# Substitutions in a minibinder against an archaeal Mrr domain protein

The target is a type IV restriction endonuclease Mrr domain-containing protein from a Thermoprotei archaeon.

Target sequence: MNAGIELELILNSFGWSDVEELVSEITIKHGFQVNRNYRFKLDNKRYEIDIVAVRRGLVLSIDCKRWRRIPPSSVKRIVEKHLARTKALAEKIIREKRLHKDLKEVIPVVITTLHPRVKFYLNVPIVPVRMLNNFLLELDIYKDELMKFKV

Starting minibinder, 91 residues: HLENYSEKEKKEIFQDMIDILRLLQRAIKKAANKSVPPSTFEHWFSVLAQLRDILKRVFEEDSPEYKKLYKMINETEKRLKKVSKLNKKRN

Folding the sequences together gives this model.
């Protein structure tokens, strides 16, 4: 069996909170300040984002999915729901701009435990945990092509 | 004995093994302070055995990657044995 597949299976055997904790630690290693299970309200609707990560003017809105594979029929729904959360976060930042003067853009990201490479839907990156280090290292090279909300 | 992986693949495998070991070390630390089923410890020992097997198949013994991972696996196993014994004494 391919070592990469074996490592994916091992990673998938850990609980949700442990994987989310790993994602947070990797993200912190790349210079982000991380808020886990970030909750907020906008226009009487409640939102929760798994990880909100901030580095200078860049905000990452991260949704973590534990599925072994994201079925093609579910990709649209998952991404659109996360876009709605990220848009709401961006709107909250705009309305509270006095408190968030330095923030400039919010980028939605979906994390998964299974996939051989980074994939994109509506310019939203779908990043396997095993690829997260590389994704964050190269982020400045290609972030202009990613879905974003200016704030 | 050694499987054929590209340098890019070896870098990815190396980082994945580091990340899994960090996850496992955190889980073991949490288990030091609570009751954990014996099957969970059996699973964690199995993960370390699998990591040892992957280590031998992917990296040469004289490589910096092998030496680092070998040391981390051994340290993690040592802690796991200690915490497993503490857990048995609790119940």
């Amino acid at each position: 069996m391919n070592a990469g597949i074996e490592l994916e299976l091992i990673l998938n055997s850990f609980g949700w909170s442990d994987v989310e904790e790993l994602v947070s630690e990797i993200t912190i290693k790349h210079g982000f300040q991380v808020n886990r299970n970030y909750r907020f309200k906008l226009d009487n609707k409640r939102y929760e984002i798994d990880i909100v990560a901030v580095r200078r003017g860049l905000v990452l809105s991260i949704d973590c999915k534990r599925w072994r594979r994201i079925p093609p029929s579910s990709v649209k729904r998952i991404v659109e729901k996360h876009l709605a959360r990220t848009k709401a976060l961006a709107e909250k930042i705009i309305r509270e701009k006095r408190l968030h003067k330095d923030l400039k853009e919010v980028i939605p990201v979906v994390i998964t435990t299974l996939h051989p490479r980074v994939k994109f839907y509506l310019n939203v990156p779908i990043v396997p945990v095993r690829m997260l280090n590389n994704f964050l290292l190269e982020l400045d090279i290609y972030k202009d092509e990613l879905m974003k909300f200016k704030v | 004995h050694l499987e054929n992986y590209s340098e890019k693949e070896k870098k990815e495998i190396f980082q994945d093994m580091i990340d899994i070991l960090r996850l496992l070390q955190r889980a073991i630390k949490k288990a030091a302070n609570k009751s954990v089923p014996p099957s969970t410890f059996e699973h964690w020992f199995s993960v370390l055995a699998q990591l040892r097997d992957i280590l031998k198949r992917v990296f040469e013994e004289d490589s910096p990657e092998y030496k680092k991972l070998y040391k981390m696996i051994n340290e993690t196993e040592k802690r796991l044995k200690k915490v497993s014994k503490l857990n048995k004494k609790r119940n």

The site is mostly helical. Target residues L7, I10, L11, F14 and L22 provide a nonpolar surface, accompanied by acidic E6, D18, E21 and E25 and basic R130. The binder meets it with helices 1 and 2.

All structures and outcomes here are computational predictions, assessed at the interface and never measured. Each mutant is built on and compared with the template, the best design so far.

## 1. L24I

Binder L24, in helix 1, rests against target F14. When L24I is introduced into the template, predicted binding is essentially unchanged. Isoleucine also reaches F14, which suggests that either branching pattern serves at this spot. The starting design remains the template.

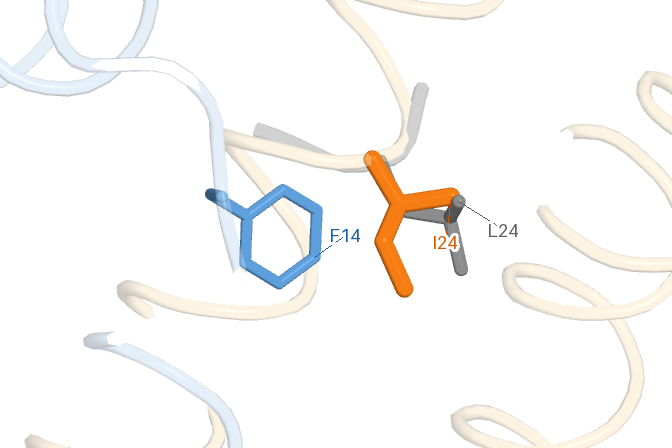
L24I beside target F14, with the old side chain in gray, the new one in orange and the target in blue. These views use one predicted model apiece and draw its polar contacts as dashes; the text counts only contacts that most of the models share.

## 2. Y5E

Binder Y5 sits in a loop, touching target A3 and hydrogen bonding to its backbone. When Y5E is applied, overall binding should persist about unchanged. Glutamate finds no lasting partner, but binder I13 now meets target A3 and binder I20 meets target F14, perhaps offsetting the loss. Y5 stays.

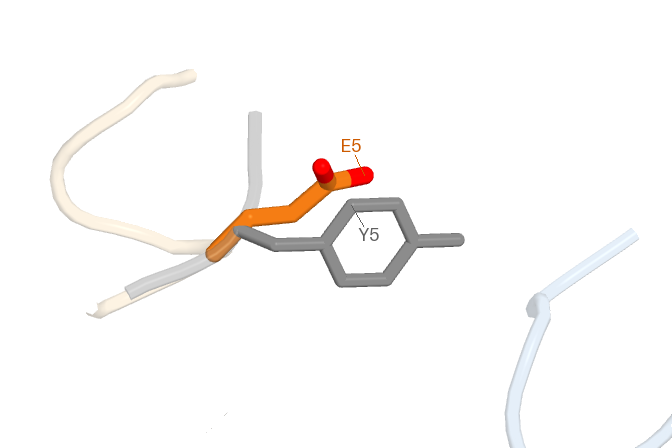
Y5E, with the old binder overlaid on the new pose and no target residue near enough to draw.

## 3. I20Y/R57W

Binder I20, in helix 1, lies against target L7 and I10. Binder R57, in helix 2, forms a salt bridge with target E6 and a hydrogen bond to the backbone of target M1. The I20Y/R57W mutant's affinity is estimated to be far lower than the template's.

The binder cannot be placed reliably, so its new contacts are unknown. The bulky rings may crowd the interface, though neither substitution can be singled out. Both are dropped.

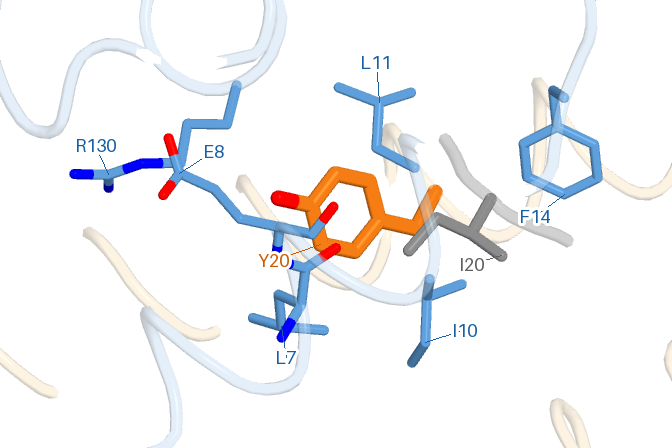
I20Y among target L7, I10, L11, F14 and R130.

## 4. H1S/R26M

Binder H1, at the N-terminus, has no stable contact with the target. Binder R26, in helix 1, leans on target E21 and pairs with E25. Predicted affinity for H1S/R26M goes up sharply.

S1 remains unengaged. M26 gives up the salt bridge, keeps target E21 and adds L22, while binder E12 settles against target R130. Methionine's flexible, nonpolar chain plausibly suits the leucine, although this pair alone cannot apportion the credit. The mutant becomes the template.

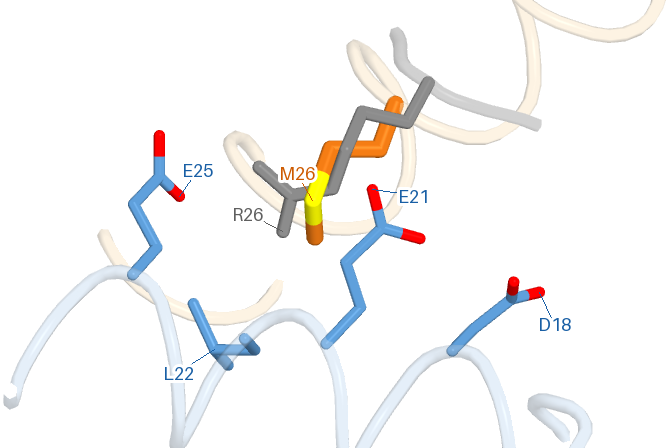
R26M with target D18, E21, L22 and E25.

## 5. R22H/R57E

Binder R22, in helix 1, only grazes target L22 and E25, while binder R57 holds target M1 and E6. Relative to the template, R22H/R57E is predicted to weaken the association greatly.

H22 has no consistent contact, and E57 puts a negative charge near target E6. Binder E12 and D16 also lose contacts with target R130, and binder I20 with target L11. Charge repulsion is a likely contributor, though the histidine may matter too. Both arginines stay.

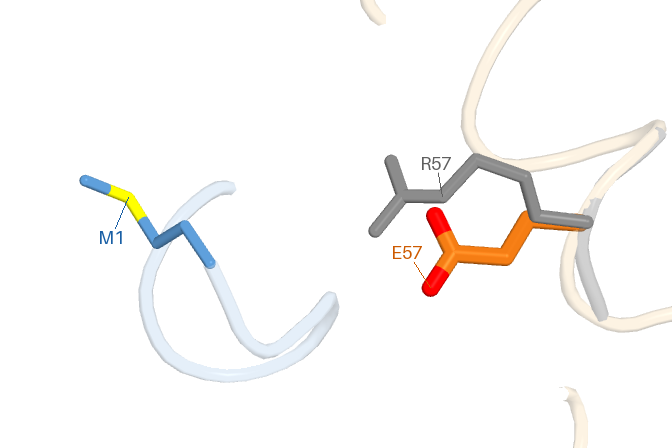
R57E near target M1, with the old binder overlaid on the new pose.

## 6. L24M/M26N

Binder L24 touches target F14, and binder M26 covers target E21 and L22. The binder with L24M/M26N is expected to bind less avidly than the template.

M24 retains F14, but N26 merely skims target D18, E21, L22 and E25. Contacts from binder E12 and D16 to target R130 also lapse. Asparagine may be too short and polar to replace methionine, though its effect is not isolated. Neither substitution is kept.

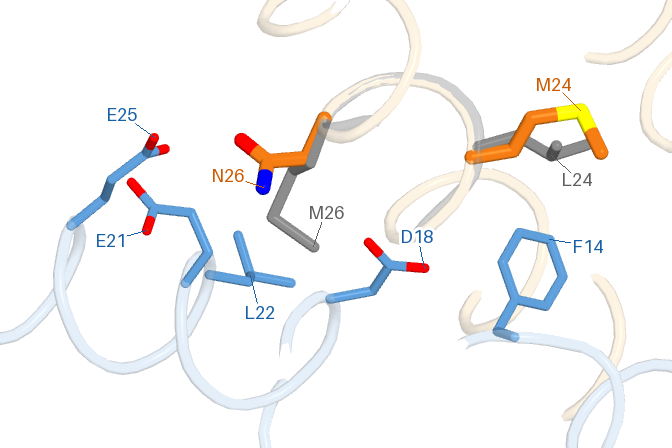
L24M/M26N with target F14, D18, E21, L22 and E25, the old binder overlaid on the new pose.

## 7. E12A

Binder E12, in helix 1, lies against target R130. When E12A is introduced into the template, predicted binding is weakened.

A12 makes no lasting contact. Binder D16 loses its salt bridge to target R130, and binder D19 leaves target L22. Changes this far along the helix suggest that, in this template, the substitution alters how the binder sits. The mutant is set aside.

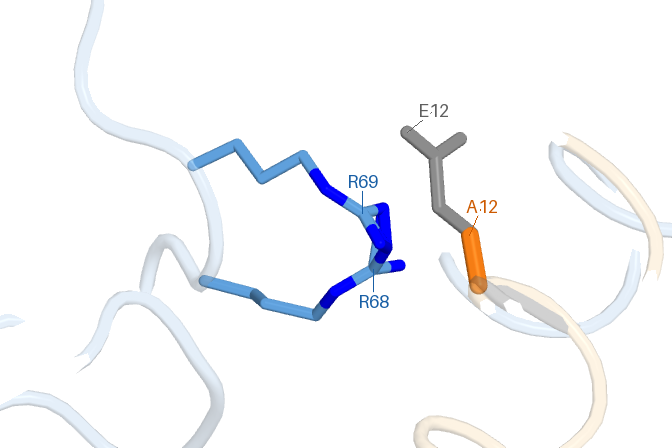
E12A with target R68 and R69, the old binder overlaid on the new pose.

## 8. E12K/Q50M

Binder E12 contacts target R130. Binder Q50, in helix 2, touches target I10 and hydrogen bonds to E6. When E12K/Q50M is applied, modelled binding weakens markedly.

K12 has no stable partner, and M50 keeps I10 without the hydrogen bond. A positive charge near R130, the missing polar contact, or both could be responsible. The template is unchanged.

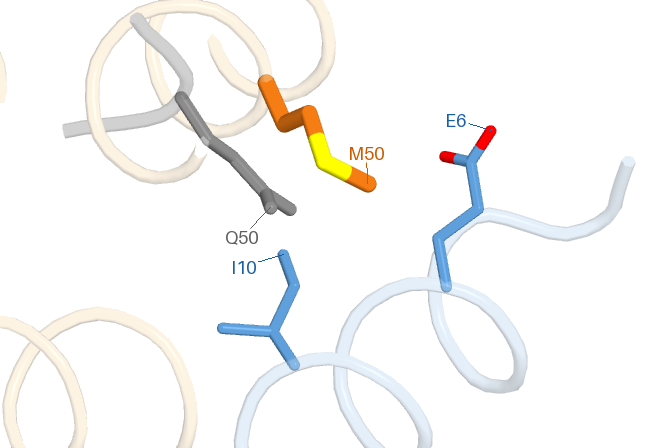
Q50M beside target E6 and I10.

## 9. Q15Y/K30A

In binder helix 1, Q15 rests on target R130 and K30 forms salt bridges with target D18 and E21. The Q15Y/K30A mutant's affinity is estimated to be much lower than the template's.

Y15 still meets R130, whereas A30 engages nothing. Other contacts rearrange, with binder D19 shifting from target L22 to R130 and binder E12 leaving R130. Removing a positive charge from the acidic patch is a plausible cost, but tyrosine's bulk may contribute. Neither substitution carries forward.

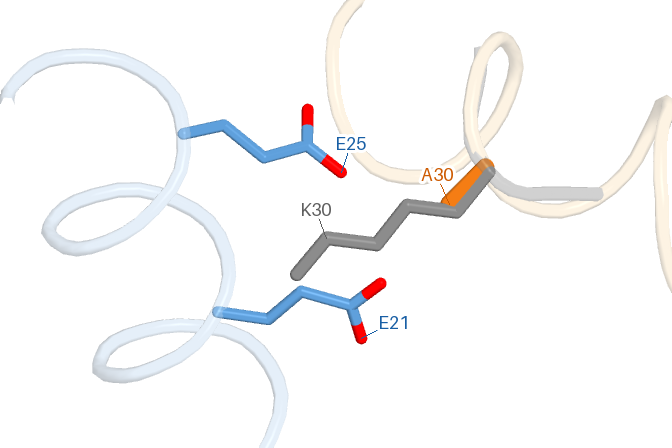
K30A with target E21 and E25, the old binder overlaid on the new pose.

## 10. M26R

Binder M26 sits against target E21 and L22. This substitution restores the original arginine while leaving binder S1 in place. Predicted affinity for M26R goes down.

Arginine recovers the salt bridge to target E25 but loses the close fit to E21 and L22. This isolates a benefit from methionine, probably because nonpolar contact is worth more here than an ion pair competing with water. M26 stays.

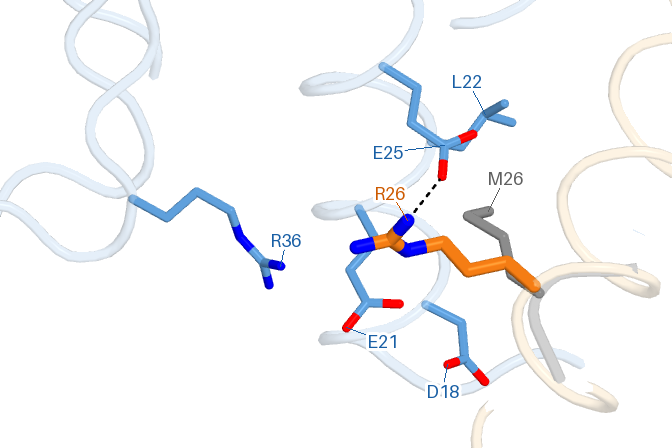
M26R with target D18, E21, L22, E25 and R36.

## 11. D16L

Binder D16, in helix 1, touches target L7 and R130 and forms a salt bridge with the latter. Relative to the template, D16L does not appreciably alter the predicted association.

Leucine touches both residues without the charge pairing, while binder E12 and Q15 come away from R130. The salt bridge appears replaceable, perhaps because added nonpolar surface compensates. The template keeps D16.

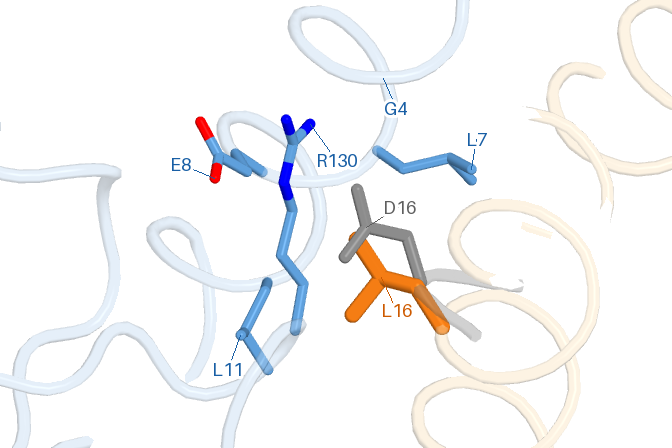
D16L with target G4, L7, E8, L11 and R130.

## 12. D19F

Binder D19, in helix 1, lies against target L22. The binder with D19F is expected to bind more avidly than the template.

Phenylalanine keeps L22 and extends to target L11, I26 and V129, while binder M26 picks up target D18. The ring likely fills a hydrophobic recess that a short, charged side chain serves poorly. D19F enters the template.

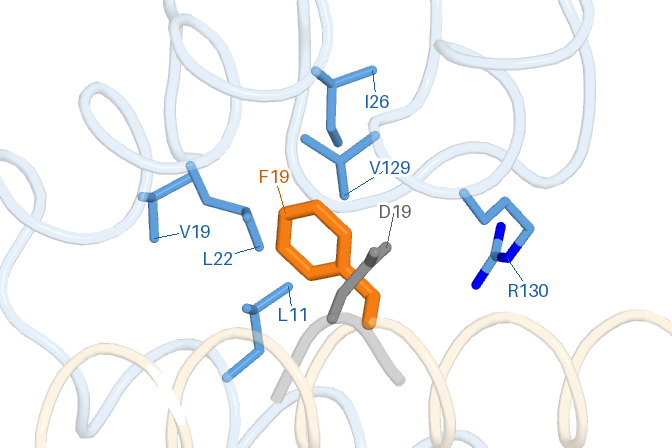
D19F among target L11, V19, L22, I26, V129 and R130.

## 13. Q50N/R57L

In binder helix 2, Q50 touches target I10, and R57 bonds with target E6 and the M1 backbone. When Q50N/R57L is introduced, predicted binding is left essentially unchanged.

N50 only brushes I10, L57 has no regular partner, and binder I54 leaves target E6. Binder D53 also no longer sits near the like charge of E6, a relief that may balance the losses. The pair is not adopted.

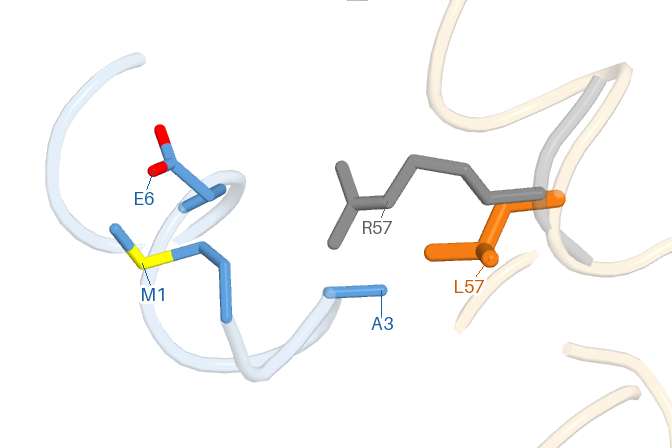
R57L with target M1, A3 and E6.

## 14. L23Y

Binder L23, in helix 1, nestles among target F14, D18, V19 and L22. When L23Y is applied, binding is predicted to weaken severely.

Tyrosine hydrogen bonds to target D18 and the G15 backbone and retains F14 and V19, but loses L22. The ring may fit this space poorly, and the new bonds may not repay the cost of stripping water from its hydroxyl. L23 stays.

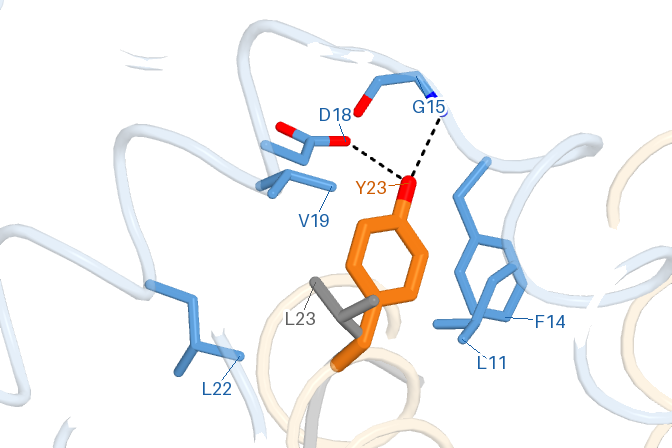
L23Y among target L11, F14, G15, D18, V19 and L22.

## 15. D16S/A27M

Binder D16 touches target L7 and pairs with R130. Binder A27, further along helix 1, has no consistent contact. The D16S/A27M mutant's affinity is estimated to be higher than the template's.

S16 keeps L7 without the salt bridge, and M27 reaches target F14 and D18. Binder I13, M26 and K30 gain contact with target A3, E25 and E21 respectively, while binder I20 loses target L11. Methionine's longer reach could explain the gain, but neither substitution is tested alone. Both join the template.

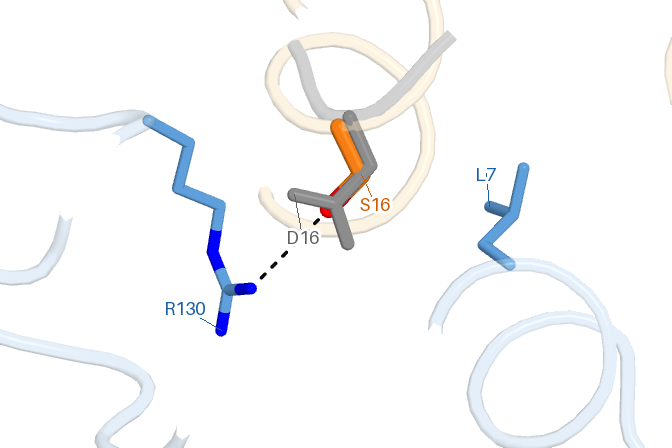
D16S beside target L7 and R130.

## 16. E12V/L23Y

Binder E12 now only grazes target R130, and binder L23 still meets target F14, D18, V19 and L22. Predicted affinity for E12V/L23Y goes down steeply.

V12 finds no stable contact. Y23 trades target V19 for W16 and hydrogen bonds to the D18 backbone. Binder I20 gains contacts, but binder I13, Q15 and L24 lose theirs with target A3, R130 and F14. Given mutant 14, tyrosine is the likelier cause. Both substitutions are dropped.

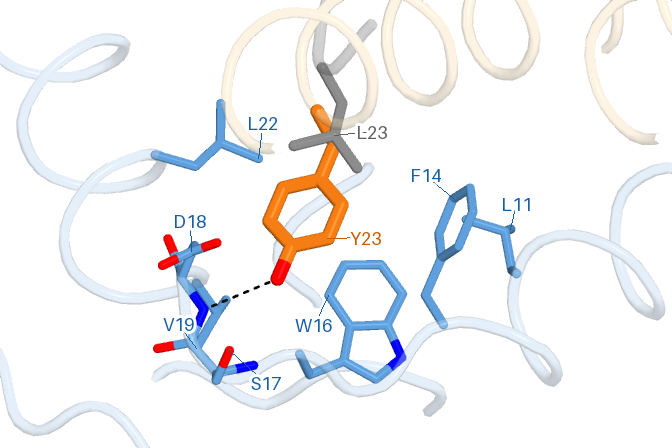
L23Y with target F14, W16, D18, V19 and L22.

## 17. E12A

Binder E12, in marginal contact with target R130, is again changed to alanine, now in a template carrying S16, F19 and M27. The binder with E12A is expected to bind more avidly than the template.

A12 sits against R130, and binder Q15 gains a hydrogen bond to that arginine. The same substitution was unfavorable in mutant 7. Possibly the intervening changes hold helix 1 well enough that a small side chain now allows a closer approach. E12A is kept.

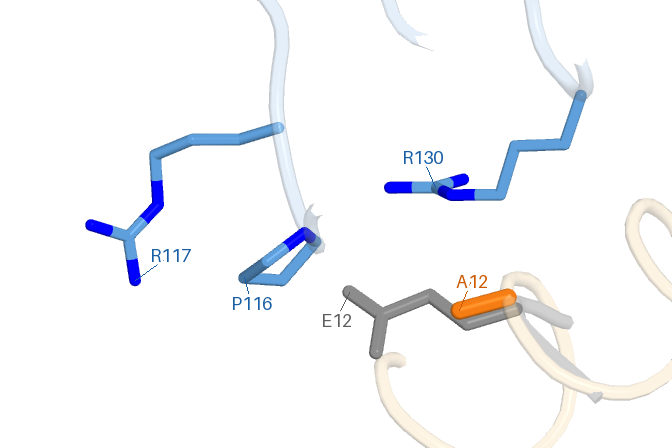
E12A with target P116, R117 and R130.

## The resulting design

Mutant 17 is the best design overall. It carries H1S/E12A/D16S/D19F/R26M/A27M, its interface is modelled with confidence, and it is predicted to bind far better than the starting binder.

Final sequence: SLENYSEKEKKAIFQSMIFILRLLQMMIKKAANKSVPPSTFEHWFSVLAQLRDILKRVFEEDSPEYKKLYKMINETEKRLKKVSKLNKKRN

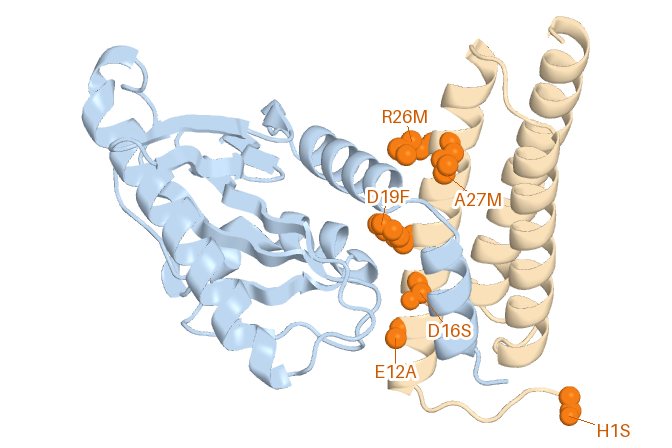
The final complex, with the target in pale blue, the binder in pale orange and side chains that differ from the start as orange spheres.

## What this target wants from a binder

The predictions favor a largely nonpolar face on binder helix 1. Phenylalanine at 19 reaches target L11, V19, L22, I26 and V129. Leucine at 23 fits between target F14 and L22, and methionine at 26 outperforms arginine against target E21 and L22. Binder I13, M17 and I20 cover target L7. Target F14 accepts leucine or isoleucine at binder position 24 and also meets binder M27, whose benefit is seen only together with S16.

Near target R130, the favored combination is binder A12, Q15 and S16. The salt bridge from position 16 appears dispensable, and alanine at 12 helps only in the later template, so a rejected substitution can deserve another test once its neighbors change. Lysine at binder position 30 seems worth retaining beside target E21. Binder helix 2 adds support through H43, V47, Q50, I54 and R57, although it tolerates Q50N/R57L.

The predictions argue most clearly against tyrosine at binder position 23, despite its extra hydrogen bonds. Evidence from paired substitutions also cautions against bulky aromatics at 20 and 57 together, asparagine at 26, and like charges: lysine at 12 near target R130, or glutamate at 57 near target E6.